# Designing an antibody against a Methanobacterium DUF2283 protein

A lysine, set between an arginine and a glutamate on one face of a β-strand, marks the binding site on this DUF2283 domain-containing protein from Methanobacterium. The binder is an antibody Fv. All structures here are computed rather than measured, so every effect on binding is a prediction.

Target: MINKKPEKMGMEYDLKNDSLFLYKKDKTNYNESIEIGEDFILDFDENSVPISFEMLDVSKILGVKKFSVKNLKKLSGVIGISKDSIRIKLEFIVPAHREKLKKPVLFEVPNDFNLPNTITNLDLAKA

Starting binder: VH: QVQLQQSGSELVRPGASVKLSCKASGYTFTDFDMHWVKQRPGQGLEWIGTIDPEDGEAYYDEKFKNKATLTVDTSSSTAFMQLSSLTSEDSAVYFCTRYSFLYFDEDDFWYWGQGTLVTVSA VL: QAVVTQESALTTSPGETVTLTCRSSTGAGRGTNPVNWVQEKPDHFFTGLIGDFSYRLPGVPARFSGSLIGHKAALTITGAQTEDESVYFCALYSGFPWVFGGGTKLTVL

In silico complex, binder last:
Amino acid sequence: MINKKPEKMGMEYDLKNDSLFLYKKDKTNYNESIEIGEDFILDFDENSVPISFEMLDVSKILGVKKFSVKNLKKLSGVIGISKDSIRIKLEFIVPAHREKLKKPVLFEVPNDFNLPNTITNLDLAKA
Amino acid sequence: QVQLQQSGSELVRPGASVKLSCKASGYTFTDFDMHWVKQRPGQGLEWIGTIDPEDGEAYYDEKFKNKATLTVDTSSSTAFMQLSSLTSEDSAVYFCTRYSFLYFDEDDFWYWGQGTLVTVSA
Amino acid sequence: QAVVTQESALTTSPGETVTLTCRSSTGAGRGTNPVNWVQEKPDHFFTGLIGDFSYRLPGVPARFSGSLIGHKAALTITGAQTEDESVYFCALYSGFPWVFGGGTKLTVL
């Protein structure tokens, strides 16, 4: 049983500051945030379920131009919390001239926060 | 149980085309990319391309853009690769493989077909 | 344009610990492209061993472990067995394309 239906996320990209914010569109009760390295902030609700995140220096991390991030075609991801680690995996599909690029990104830190095990699958909602 | 069953070996003439199949079972076919890989004896592994079965969009390594065409038939859960204008350089074993980067900690995320031998004879 | 480099061959003995390495020419950024390991057993039978540098796939013996040491991914076999004689490929997942190493042939005498 490998699939959960992905949470459809809203997105805001701040071109000037090169930051990407993804959030659940449904009503949420924000409780706390954790920082994952210098580039990622993960937000939780009262039940310790991830509800949004902010990724900094996105174009630099992906090695693409900011306009490629602004015009991304697809974003899918998983946020996995286990006893030992918090892992964030994202796949971006961005345009680059005559082609599309797929850019995977993996972030991982120890779970020093006593967060319960969860798996959150996400997709960018598109119009 | 995930399985990738590939079509049988092919003996073909230079200049011809061949269409290889990879039938998937044990999972939802449209949920995962399908990758194709070439192995010549002593040459290691080369990625040919990837197809997303949900929308049929395919992506190719530059070396294979004019050689391979990837398609899917979602009603039969089967991926296909057509190789055109065959030469002796195309003699190899070809694999389909399902890899899941977005997978987290619960099941085996990397499955390989058994390979299809293609022999291009002069 | 990534190049992935592995040892071409290594020899070990039963009971020994052996480490295979995998180095990518594209180096690090913040956030990493994962390196995976696959084993080619005799008869062109491929099976995944390690995902995301260190995650052992279900059913893979505990003697196999993966790690990231500096700029290199490593596959370590602690207490090698004769059936471990195989070719081991590392694979860098950078999206489009995949980049495979040349493979390491492990001989267990």

Numbering runs sequentially along each chain. Each design is compared with the baseline, the best design so far, which begins as the starting binder.

## Heavy-chain L102W; light-chain S94D

L102, in CDR-H3, rests against target S76, G77, V78, K89 and E91; S94 grazes target K102 and P104. How do these mutations affect complex formation?

Result: Formation is predicted to be strongly disfavoured. W102 loses target K89 and E91, D94 makes no lasting contact, and heavy-chain Y103 loses its backbone hydrogen bond to target K89. Tryptophan may be too bulky here. The baseline stands.

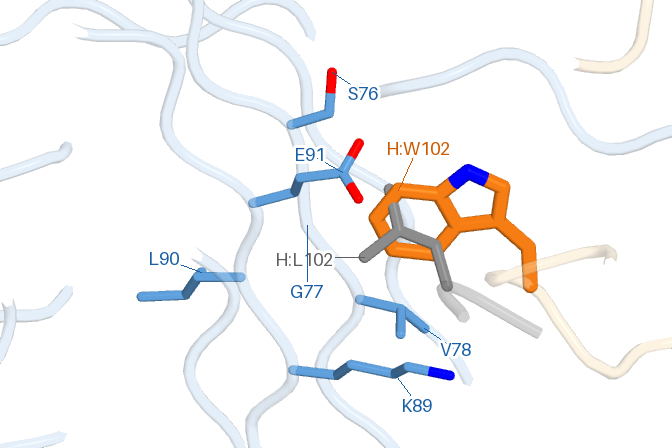
Heavy-chain L102W beside target S76–V78 and K89–E91, with the old side chain gray, the new one orange and target residues blue. Dashes in these pictures mark polar contacts in a single prediction; the text counts only contacts that most of the models share.

## Heavy-chain F32D, D33V, F104Y

F32 touches target I2, D33 forms a salt bridge with target K102, and F104 meets target G80, R87 and I119. In which direction do the mutations push binding?

Result: Downward, in the prediction. D32 and V33 disengage, and Y104 keeps only target I119. Losing both a charge pair and nonpolar contact probably contributes. The mutations are dropped.

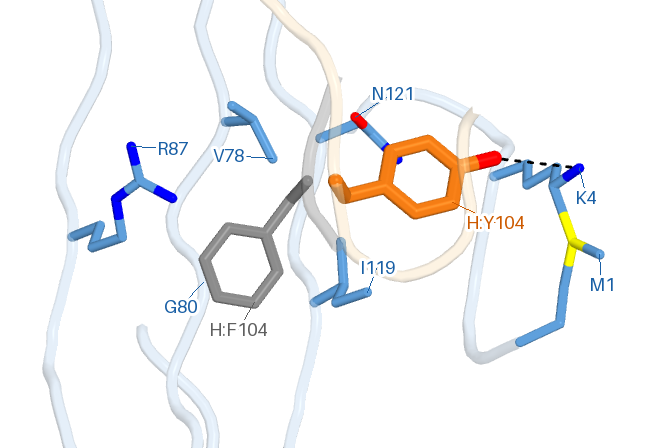
Heavy-chain F104Y near target V78, G80, R87 and I119.

## Heavy-chain F104M; light-chain N33V

F104 lies against target G80, R87 and I119, while N33 hydrogen-bonds to the backbone of target P104. What do the mutations do to binding?

Result: They enhance predicted binding. M104 keeps those partners and adds target V78 and K89, while V33 gives up the hydrogen bond. Flexible methionine may follow the strand surface better than a rigid ring, though neither mutation is tested alone. Both enter the baseline.

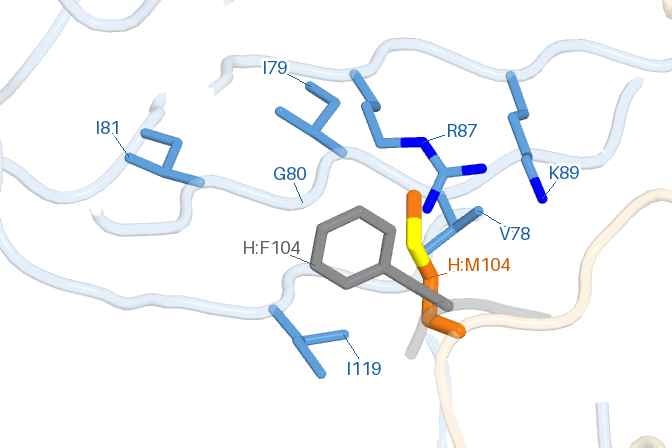
Heavy-chain F104M among target V78, G80, R87, K89 and I119.

## Heavy-chain F32H, Y103L

F32 now has no lasting contact, and Y103 makes a backbone hydrogen bond to target K89. Do these mutations improve or worsen binding?

Result: Neither; the prediction looks neutral. H32 stays disengaged and L103 keeps the bond, which plausibly needs no particular side chain. The baseline is retained.

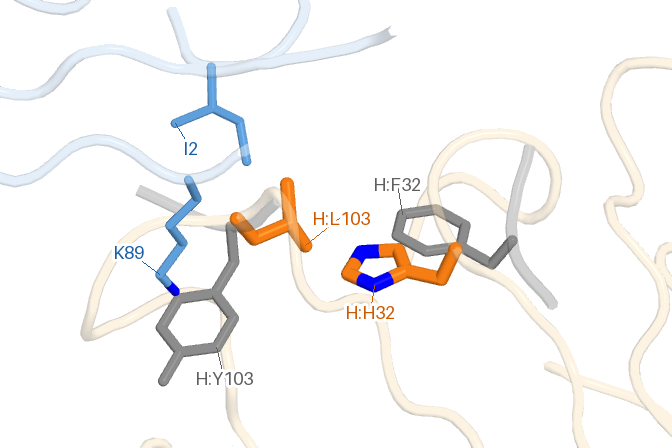
Heavy-chain Y103L and F32H with target I2 and K89.

## Heavy-chain D33K; light-chain P34L, D52L

D33 pairs with target K102, and P34 has no steady partner. D52 forms salt bridges with target R87 and K89 and touches target L106. Is complex formation favoured or disfavoured?

Result: Strongly disfavoured, as modelled. No reliable pose emerges, so new contacts cannot be read. Removing acids that pair with basic target residues is a likely cause. The baseline stands.

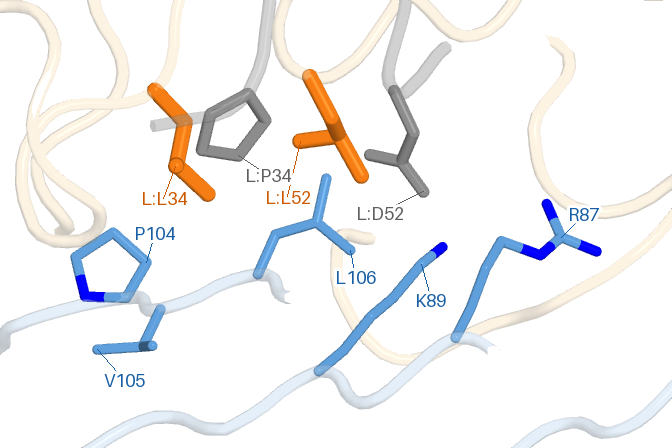
Light-chain D52L and P34L with target R87, K89 and P104–L106.

## Heavy-chain R98Y; light-chain D52S, S94A

R98 has no lasting target contact, D52 bridges target R87 and K89, and S94 skims target K102 and P104. Do the mutations affect binding?

Result: They seem to: predicted binding weakens sharply. S52 only hydrogen-bonds to target K89, while Y98 and A94 add nothing. Heavy-chain D108 picks up a salt bridge to that lysine, apparently too little to replace D52. None is kept.

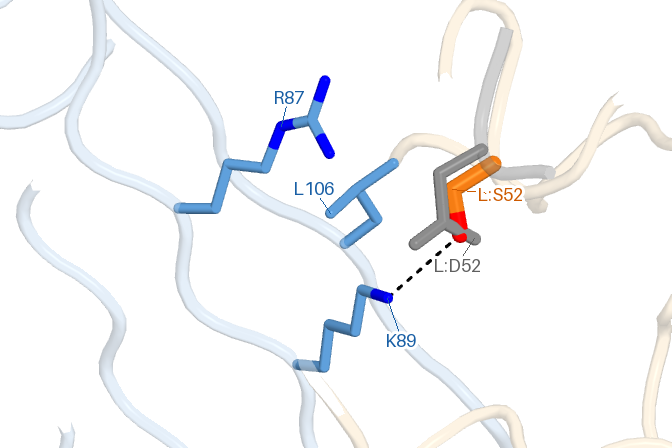
Light-chain D52S with target R87, K89 and L106.

## Heavy-chain Y59H, L102V; light-chain T32V, G95N

Y59 touches target K100, and L102 spans target S76–V78, K89 and E91. T32 brushes target P104–L106, and G95 brushes target K102 and P104. What outcome do you predict for complex formation?

Result: It is predicted to be strongly disfavoured. The pose shifts: V102 loses target K89 and E91, H59 and V32 make only faint contact, and N95 meets target L101 and K103. Valine may be too short at 102, but the shift obscures the cause. The baseline holds.

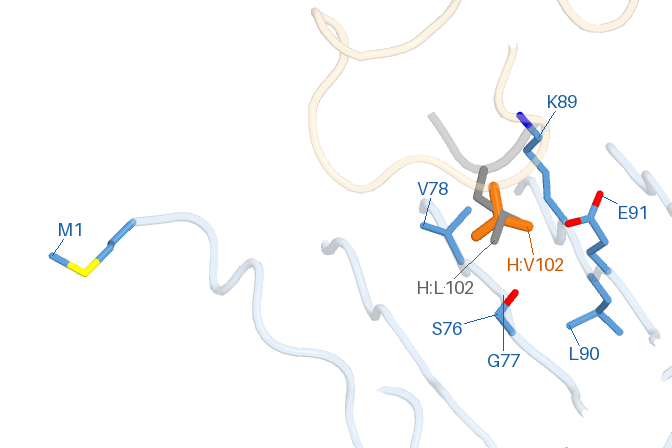
Heavy-chain L102V beside target S76–V78 and K89–E91.

## Heavy-chain E106Q; light-chain T32V, P34I

E106 and P34 lack steady partners, and T32 grazes target P104–L106. Which way do these mutations push binding?

Result: Upward, according to the model. V32 reaches target I61, I34 settles against target P104 and L106, and light-chain G31 gains a backbone hydrogen bond with target L106. Q106 stays disengaged. A more hydrophobic CDR-L1 probably suits this nonpolar patch. All three join the baseline.

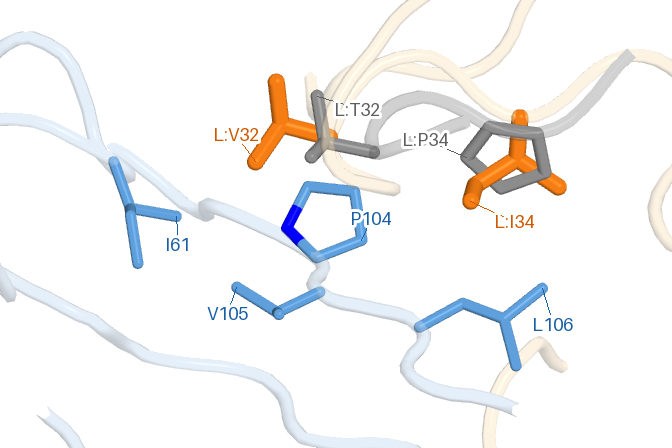
Light-chain T32V and P34I near target I61 and P104–L106, with the old binder laid onto the new pose.

## Heavy-chain F101I, Y103L

F101 contacts target K89, E91, P104 and V105, with a backbone hydrogen bond to the lysine. Y103 now just brushes target K89. What happens to binding?

Result: Predicted binding is greatly impaired. I101 keeps the bond but loses packing with target K89 and V105; L103 gains target I2 and a backbone bond to target K89. Since Y103L was tolerated earlier, the missing ring at 101 is the likelier cause. The baseline stands.

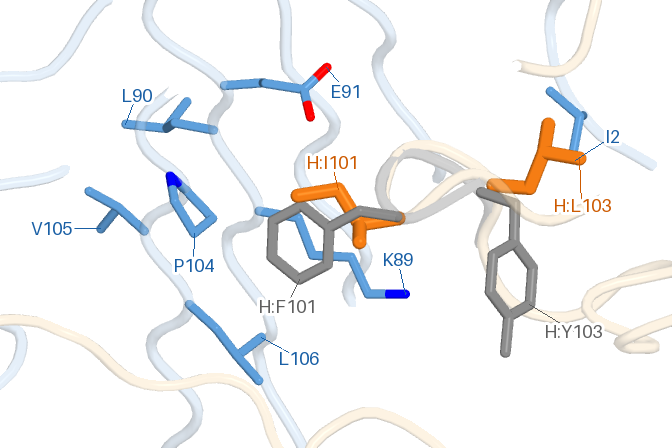
Heavy-chain F101I and Y103L with target I2, K89–E91 and P104–L106.

## Heavy-chain F101W, Y103W, M104F; light-chain S94P

F101 lies between target K89, E91, P104 and V105, and M104 covers target V78–G80, R87 and K89. Y103 grazes target K89, and S94 grazes target K102–P104. Does binding improve or worsen?

Result: It worsens greatly in the prediction. W101 trades target E91 for L90 and L106, W103 and F104 make no lasting contact, and P94 changes little. So many large rings may crowd CDR-H3. The mutations are discarded.

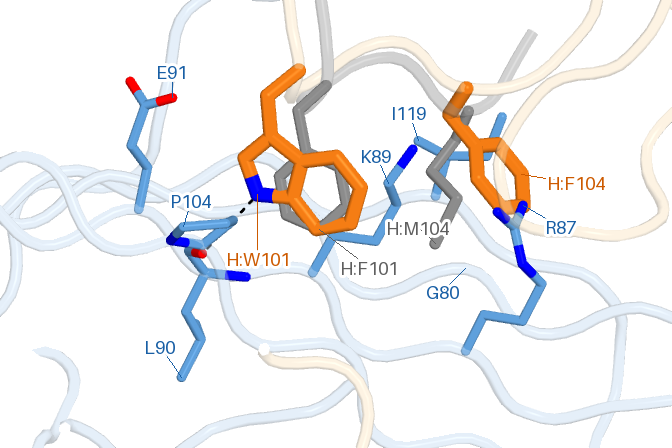
Heavy-chain F101W and M104F near target G80, R87, K89–E91 and P104.

## Heavy-chain T28K, E57F, L102A, Y103F

L102 sits against target S76, G77 and K89–E91. E57 skims target K100, Y103 skims target K89, and T28 has no steady partner. Do the mutations favour complex formation?

Result: They are predicted to disfavour it. F57 gains packing with target K100, but K28 and F103 add little, A102 only grazes its site, and heavy-chain M104 loses target V78, I79 and R87. Alanine probably leaves the site underfilled. The baseline remains.

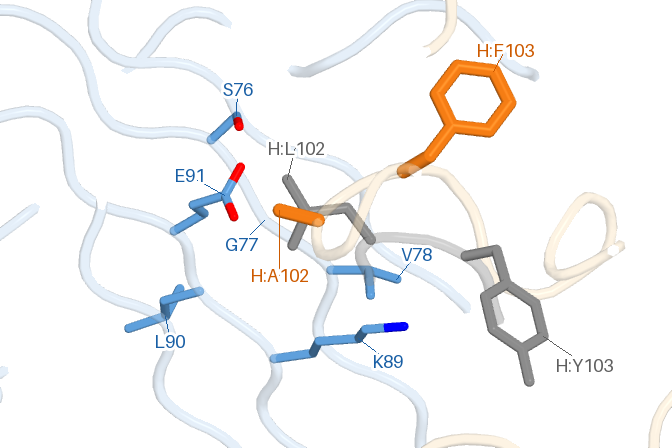
Heavy-chain L102A and Y103F beside target S76–V78 and K89–E91.

## Heavy-chain L102E; light-chain D52S

L102 touches target S76, G77 and K89–E91, while D52 pairs with target R87 and K89. Is binding affected?

Result: It seems so: modelled binding weakens sharply. E102 loses its packing and sits close to target E91, and S52 forms no salt bridges. Repulsion between the glutamates probably compounds the lost charge pairs. Neither is kept.

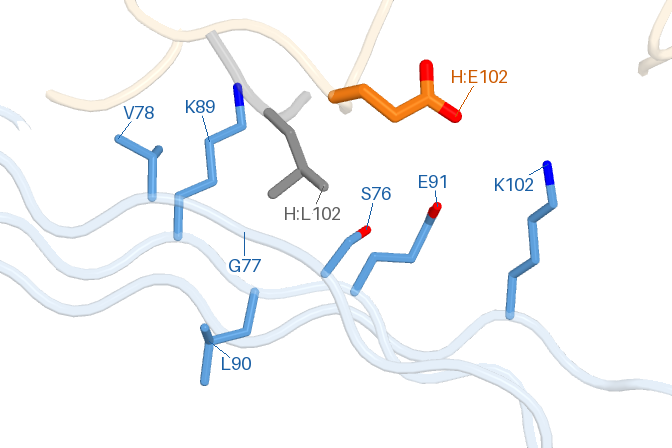
Heavy-chain L102E near target S76–V78, K89–E91 and K102.

## Heavy-chain L102H, D105W; light-chain Y93I

L102 lies against target S76, G77 and K89–E91, and D105 grazes target I119. Y93 hydrogen-bonds to target E91 and touches target P104. What is the outcome for complex formation?

Result: It is predicted to be strongly disfavoured. All three new side chains make only faint contact. Histidine may fit the leucine's site poorly, and isoleucine has no hydroxyl to offer target E91. The baseline holds.

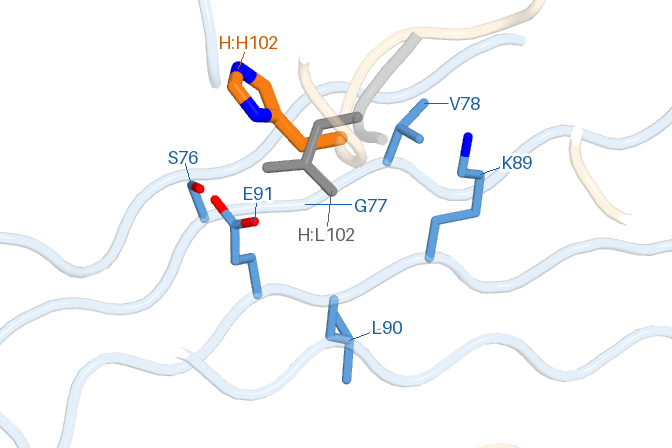
Heavy-chain L102H beside target S76–V78 and K89–E91.

## Heavy-chain L102K; light-chain I34R

L102 meets target S76, G77 and K89–E91; I34 meets target P104 and L106. In which direction does binding move?

Result: Steeply downward, as computed. K102 keeps only target S76. R34 gains a salt bridge to target E108 but loses target P104, while light-chain G31 loses its backbone bond and light-chain V32 leaves target I61. Charges seem poor substitutes for this packing. The baseline stands.

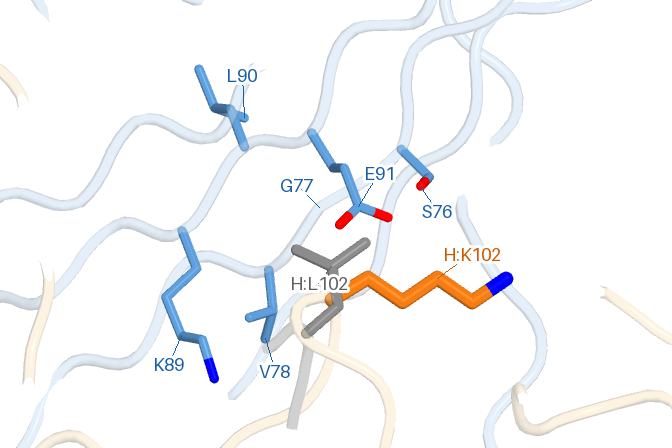
Heavy-chain L102K beside target S76–V78 and K89–E91.

## Heavy-chain E57D, S100N, D107I; light-chain Y55H

E57, D107 and Y55 lightly brush target K100, M1 and R87, respectively, and S100 has no lasting contact. What do these mutations do to binding?

Result: They enhance predicted binding. H55 lies against target R87 and E108 and hydrogen-bonds to both, while D57, N100 and I107 make little or no contact. Histidine can donate and accept hydrogen bonds, which may suit this oppositely charged pair, though its effect is not isolated. All four enter the baseline.

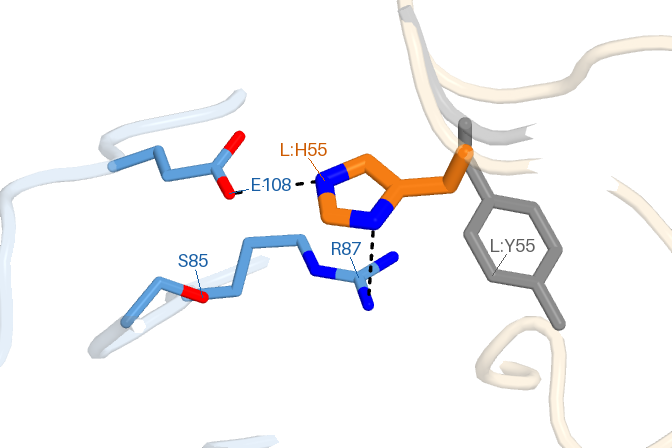
Light-chain Y55H with target S85, R87 and E108.

## What the target wants

The best design is this last baseline, predicted to bind far better than the start. It carries heavy-chain E57D, S100N, F104M, E106Q and D107I, and light-chain T32V, N33V, P34I and Y55H.

Final binder: VH: QVQLQQSGSELVRPGASVKLSCKASGYTFTDFDMHWVKQRPGQGLEWIGTIDPEDGDAYYDEKFKNKATLTVDTSSSTAFMQLSSLTSEDSAVYFCTRYNFLYMDQIDFWYWGQGTLVTVSA VL: QAVVTQESALTTSPGETVTLTCRSSTGAGRGVVIVNWVQEKPDHFFTGLIGDFSHRLPGVPARFSGSLIGHKAALTITGAQTEDESVYFCALYSGFPWVFGGGTKLTVL

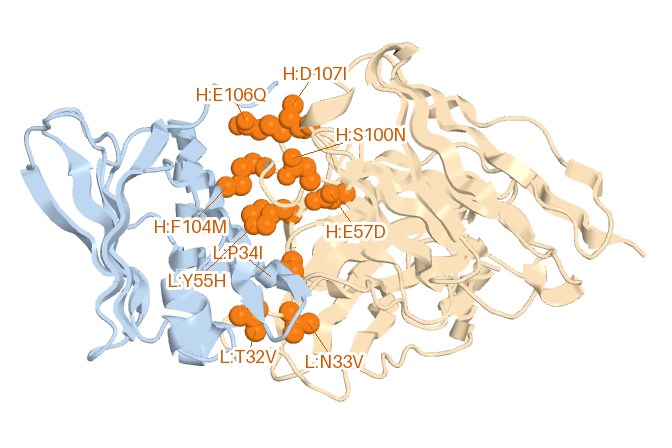
The final complex, with the target pale blue, the binder pale orange and side chains that differ from the start as orange spheres.

Because mutations came in groups, individual preferences are inferences. Around target K89, the predictions favour heavy-chain phenylalanine at 101, leucine at 102 and flexible methionine at 104. Heavy-chain 103 contributes through its backbone and can tolerate leucine.

They also favour acids facing the target's basic residues: light-chain D52 for target R87 and K89, and heavy-chain D33 for target K102. Light-chain Y93 supplies a hydrogen bond to target E91, and light-chain H55 links target R87 and E108. Branched hydrophobic side chains at light-chain 32 and 34 suit target I61 and L106.

The predictions argue against removing those acids, crowding CDR-H3 with large rings, or putting a charge at light-chain 34. Above all, they favour keeping heavy-chain L102, since every design replacing it fares worse, whether the substitute is smaller, larger or charged.